The starting design is a 116-residue nanobody (VHH) directed at the twitching motility protein PilT. All structures and binding effects described here are predicted by computation, and none is measured experimentally.

Target sequence, which may cover one domain of PilT: MRRVLLDANALMMPVEVGVRVFDELDRLLGSPSPDAAAGRPPNSSGASRAPIQPGGAATSVESGTAADSGIDGVTLLVPEAVVAELDRLSTGNGAAGTAASVGADLARERCRELDHDASYADDAVCELATDPREVIDYVCTNDRELRERLGARGVPVICLRGHAQLTIQNP

Starting nanobody: EVQLVESGGGLVQAGGSLRLFCAASGFTVGDYAVAWLRQAPGKRREWVALIYVSGRTYYADSVKDRFTISRDNAKNTVSLQMNSLKPEDTAIYFCARRDEEGFGLWGQGTQVTVSS

Numbering runs sequentially along each chain and follows no antibody convention. In the nanobody's CDR1, Asp31 and Tyr32 meet the target's N-terminus at Met1 and Arg2. CDR2 lies along the target's Pro132 to Asp137 loop, with framework Trp47 alongside. In CDR3, Glu100 and Glu101 form salt bridges with target Arg112, and Phe103 rests on target Val135. Binder Arg98 pairs with target Glu62 and lies near the like-charged target Arg3. Each candidate is built from, and compared with, the best design so far, called the template.

## Candidate 1: R98Y and E100Q

Together, R98Y and E100Q give a predicted loss. They remove the CDR3 charges that pair with target Glu62 and Arg112. The candidate cannot be placed reliably on the target, so its new contacts are unknown, and neither mutation can be blamed alone.

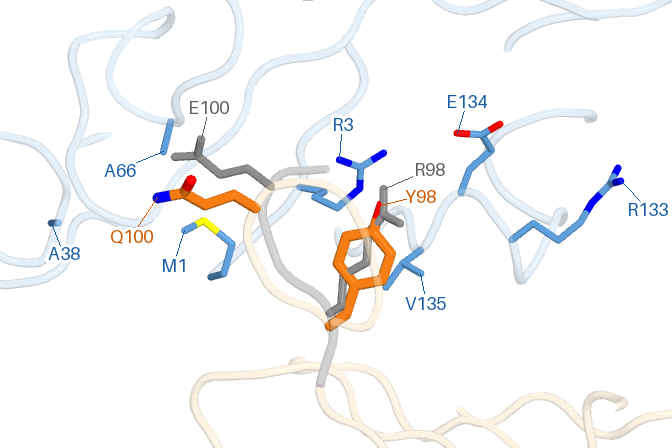
R98Y and E100Q near target Met1, Arg3 and Arg133 to Val135, with old side chains gray, new ones orange and target residues blue. In every panel, a dashed line is a polar contact in that particular model; some don't hold up in repeat predictions, and the text doesn't count them.

## Candidate 2: E100L

E100L also produces a predicted loss. The template's Glu100 touches target Met1 and holds target Arg112 through a salt bridge and a backbone hydrogen bond. No dependable pose emerges with leucine, but the result suggests that this basic site prefers an acidic side chain.

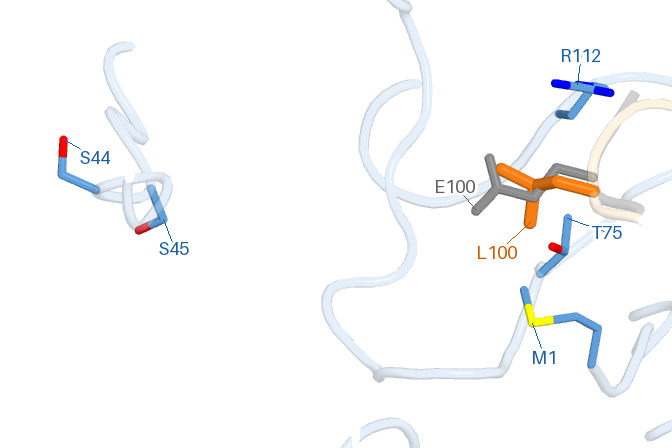
E100L with target Met1, Thr75 and Arg112.

## Candidate 3: R98P

R98P leaves predicted binding about unchanged, and the template stays. Proline gives up arginine's bonds to target Ser60 and Glu62 and only grazes Met1 and Val135 in a shifted pose. Relief of the repulsion with target Arg3 may offset the missing bonds.

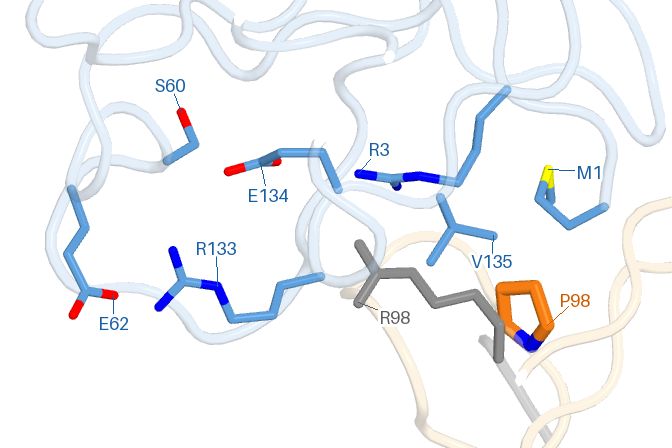
R98P with target Met1, Arg3, Ser60, Glu62 and Val135.

## Candidate 4: Y58S

Y58S brings a predicted gain and enters the template. Tyr58 in CDR2 lies against target Pro132, whereas serine makes no lasting contact. As the pose shifts, binder Trp47 moves from target Arg133 to Pro132, and binder Leu50 from Pro132 to Val135. Binder Arg56 reaches target Pro156, while binder Tyr32 leaves Met1. The benefit may come from this resettling once the ring is gone.

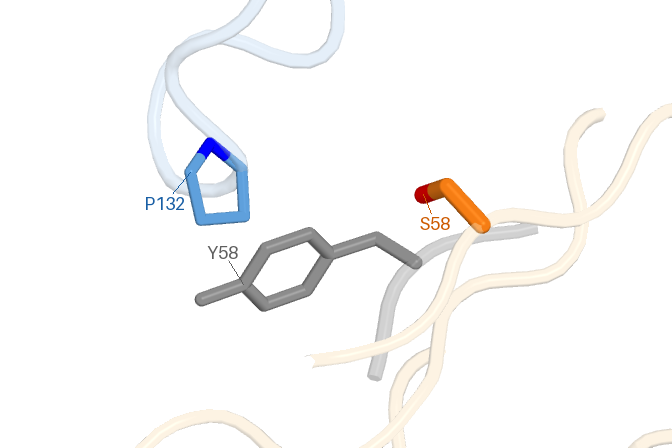
Y58S beside target Pro132.

## Candidate 5: R56S and E101D

Combining R56S with E101D causes a large predicted loss. In the template, Arg56 hydrogen bonds to the backbone of target Ile136 and Gly154, and binder Glu101 pairs with target Arg112. The shorter replacements may fail to reach these partners, although the pose is too uncertain to tell and the two effects are not separated.

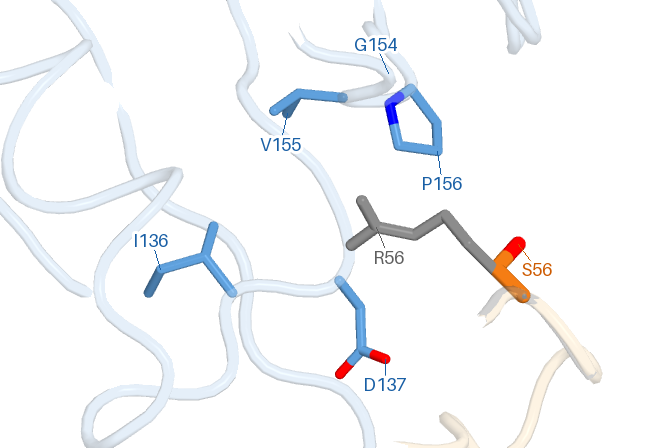
R56S laid onto the earlier design's pose, with target Ile136, Gly154 and Pro156.

## Candidate 6: Y52F

With Y52F there is a predicted gain, and the mutation is kept. Both rings sit against target Val135 and Asp137, so the hydroxyl appears dispensable. The pose shifts, but the contacts do not explain the improvement.

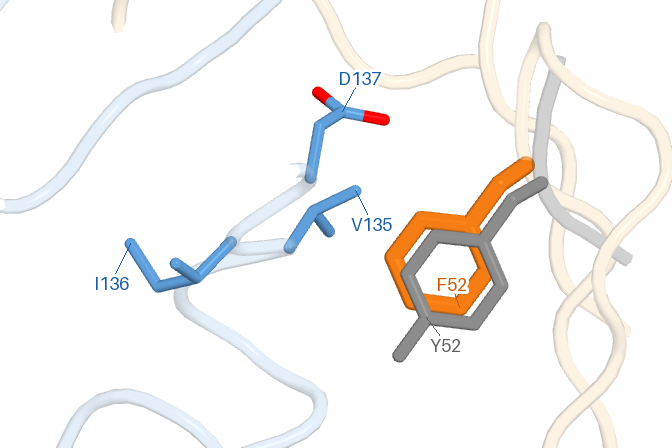
Y52F with target Val135, Ile136 and Asp137.

## Candidate 7: R98H and E100D

The pair R98H and E100D yields a predicted gain, and both are carried forward. Histidine retains arginine's packing against target Arg3 and Val135 and, being mostly neutral, probably eases the repulsion. It gives up the bonds that Arg98 makes to target Arg133 and Glu134 in this template.

Binder Glu100 by now makes only a backbone hydrogen bond to target Arg112. In the shifted pose, Asp100 forms salt bridges and backbone hydrogen bonds with both target Arg3 and Arg112, hydrogen bonds to Thr75, and nestles against Met1 and Thr75. Binder Leu50 loses contact with Val135. This comparison alone cannot divide the credit between the mutations.

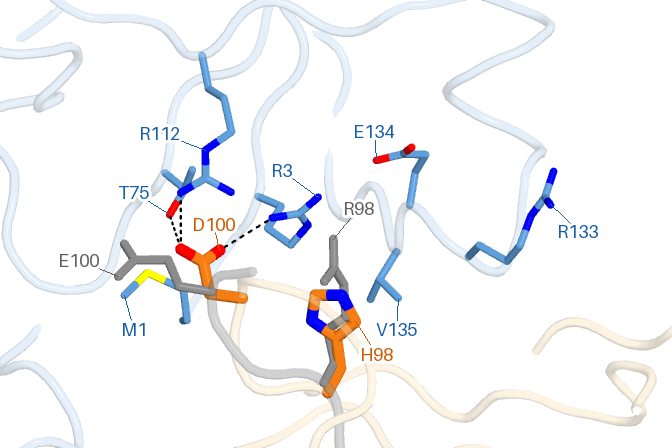
R98H and E100D with target Arg3, Thr75, Arg112, Glu134 and Val135.

## Candidate 8: V53Y

V53Y joins the template with a predicted gain. Valine touches only target Arg2, whereas tyrosine spreads across Arg2, Asp137 and Tyr138 and hydrogen bonds to Arg2 and Tyr138. A broad ring with a polar tip seems well suited to this polar surface. Binder Leu50 also regains contact with target Pro132.

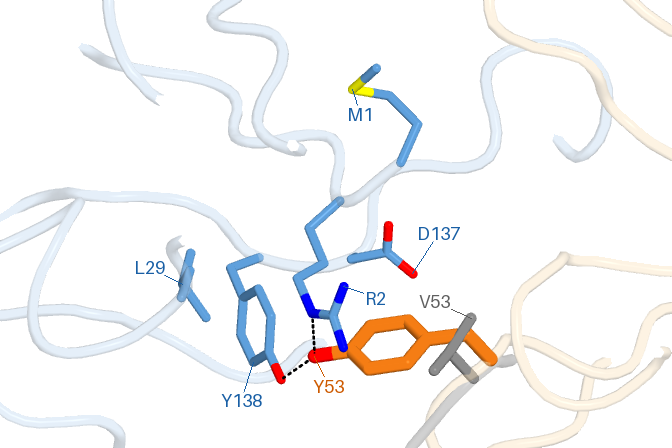
V53Y with target Arg2, Asp137 and Tyr138.

## Candidate 9: D100S

D100S leads to a large predicted loss. The pose shifts, and of aspartate's network only the backbone hydrogen bond to target Arg3 survives. Neutral serine cannot form salt bridges with target Arg3 and Arg112, which probably accounts for much of the cost.

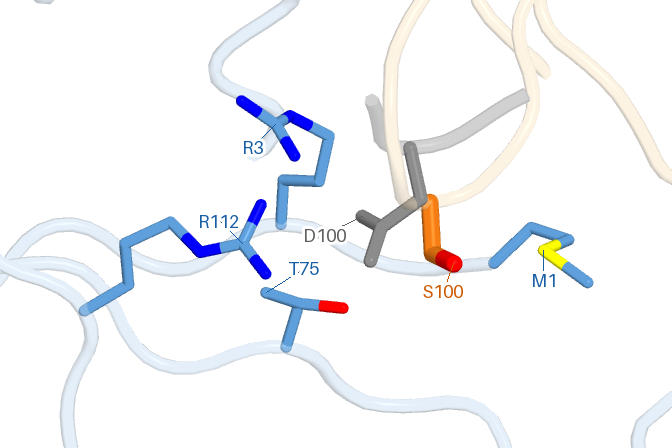
D100S with target Met1, Arg3, Thr75 and Arg112.

## Candidate 10: Y53S

For Y53S, the predicted loss is large. Serine still hydrogen bonds to target Arg2 but lacks the ring's packing and the bond to target Tyr138. In the altered pose, binder Asp31 gains a backbone hydrogen bond with target Met1, while binder Asp100 loses touch with that residue. A hydroxyl without tyrosine's reach and bulk appears insufficient.

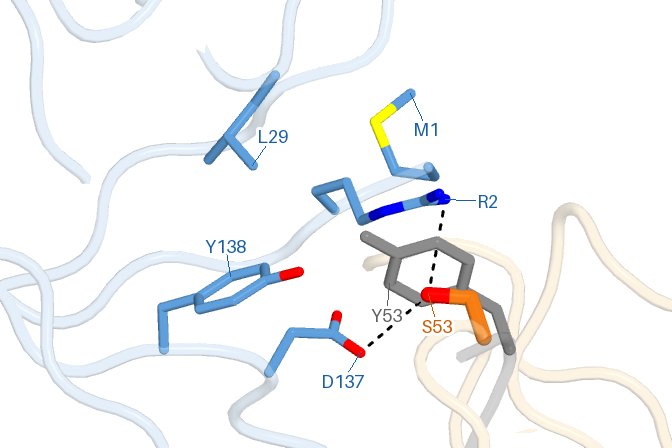
Y53S with target Met1, Arg2, Asp137 and Tyr138.

## Candidate 11: D100E

The reversion D100E results in a predicted loss. Glutamate carries the same charge, yet the pose moves and only a backbone hydrogen bond to target Arg112 remains. Its extra methylene likely misplaces the carboxylate. This isolates a benefit of aspartate in the current template, while the separate effect of binder His98 remains unknown.

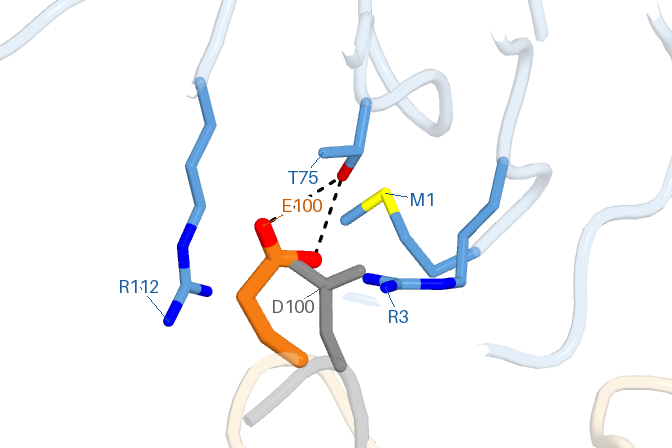
D100E, with the old binder laid onto the new pose, near target Met1, Arg3, Thr75 and Arg112.

## Candidate 12: D31E and L50V

D31E and L50V jointly incur a predicted loss. Either acid at binder position 31 only brushes target Met1. Valine at position 50 gives up most of leucine's contact with target Pro132, although binder Ala33 now meets target Val135. Reduced packing at Pro132 is a plausible cause, but neither mutation is tested alone.

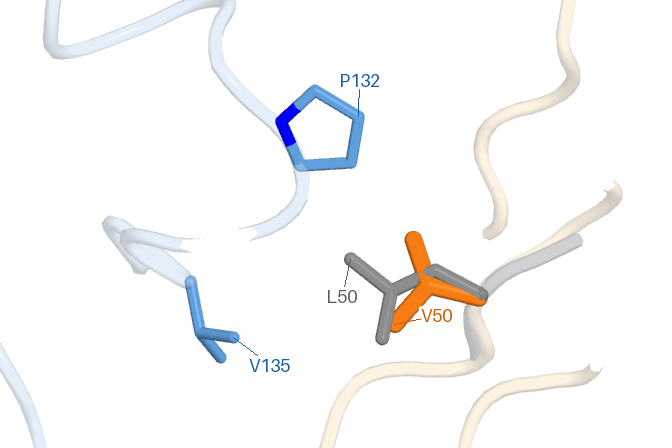
L50V with target Pro132 and Val135.

## Candidate 13: R56N

R56N carries a large predicted loss. Arginine hydrogen bonds to the backbone of target Ile136 and lies against Pro156, whereas asparagine scarcely reaches Gly154 and Pro156. The pose shifts, and binder Tyr53 loses its hydrogen bond to target Tyr138. New contacts from binder Asp31 to target Met1 and from binder Phe52 to target Ile136 do not compensate, suggesting that arginine's length matters.

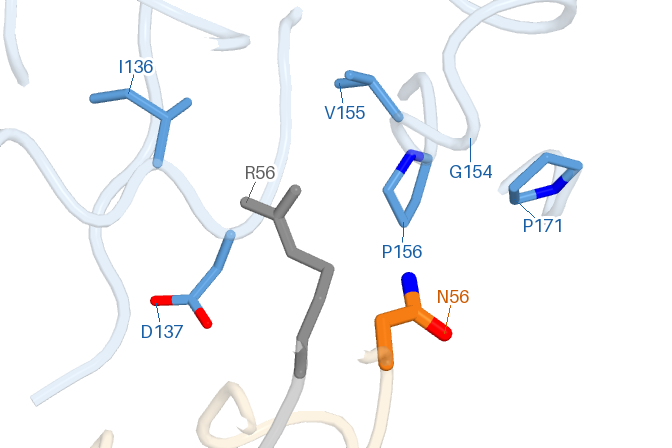
R56N with target Ile136, Gly154 and Pro156.

## Candidate 14: F103L

After F103L, predicted binding shows a large loss. Phenylalanine rests on target Val135, while leucine finds no stable partner and the pose changes. Hydrophobicity alone seems inadequate, and the larger, flat ring may also help position CDR3.

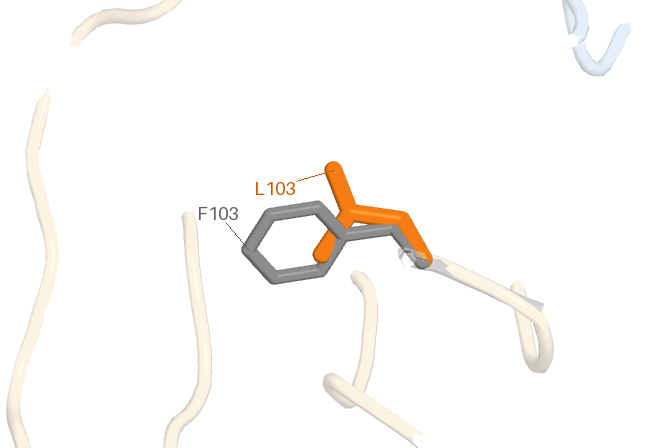
F103L, with the old binder laid onto the new pose and no target residue close enough to be drawn.

## Candidate 15: E101N

E101N is roughly neutral for predicted binding and is not adopted. The salt bridge to target Arg112 gives way to a glancing contact. That bridge may matter little because binder Asp100 already engages the same arginine.

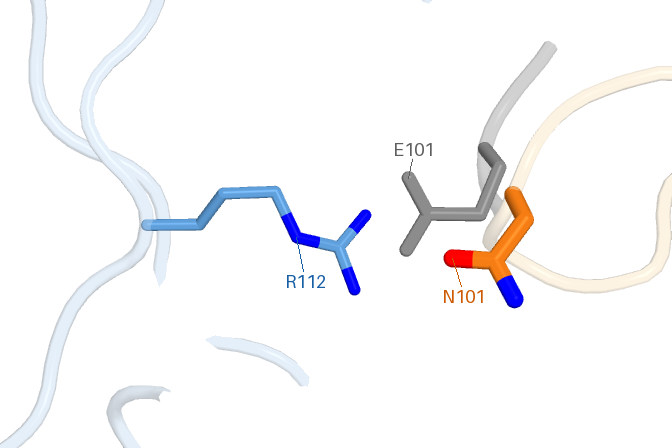
E101N beside target Arg112.

## The resulting design and the target's preferences

The best design overall is candidate 8, which carries Y52F, V53Y, Y58S, R98H and E100D. It shows a large predicted gain over the starting nanobody, and its interface is modelled with confidence.

Final sequence: EVQLVESGGGLVQAGGSLRLFCAASGFTVGDYAVAWLRQAPGKRREWVALIFYSGRTSYADSVKDRFTISRDNAKNTVSLQMNSLKPEDTAIYFCARHDDEGFGLWGQGTQVTVSS

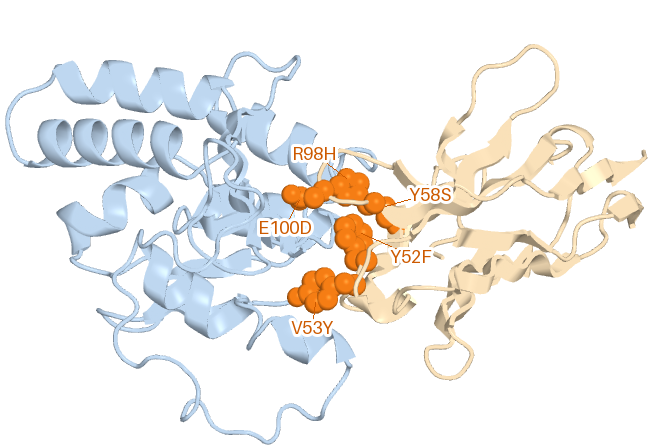
The whole final complex, with the target pale blue, the binder pale orange and the side chains that differ from the start as orange spheres.

The predictions favor an interface carried by CDR2 and CDR3. The target's basic patch at Arg3 and Arg112 is best met by a short acid, aspartate, at binder position 100. Around target Val135 and Asp137, they favor aromatic side chains on the binder: phenylalanine at 52 and 103, and tyrosine at 53, which also reaches target Arg2 and Tyr138. Binder position 56 calls for a long hydrogen bond donor, arginine, to reach the target backbone.

In supporting roles, serine is preferred to tyrosine at binder position 58, with Trp47 and Leu50 covering target Pro132. Histidine is compatible at 98, and the charge at 101 appears optional. The predictions argue against neutralizing or lengthening binder Asp100, shortening Arg56, or replacing the rings at 53 and 103 with smaller side chains.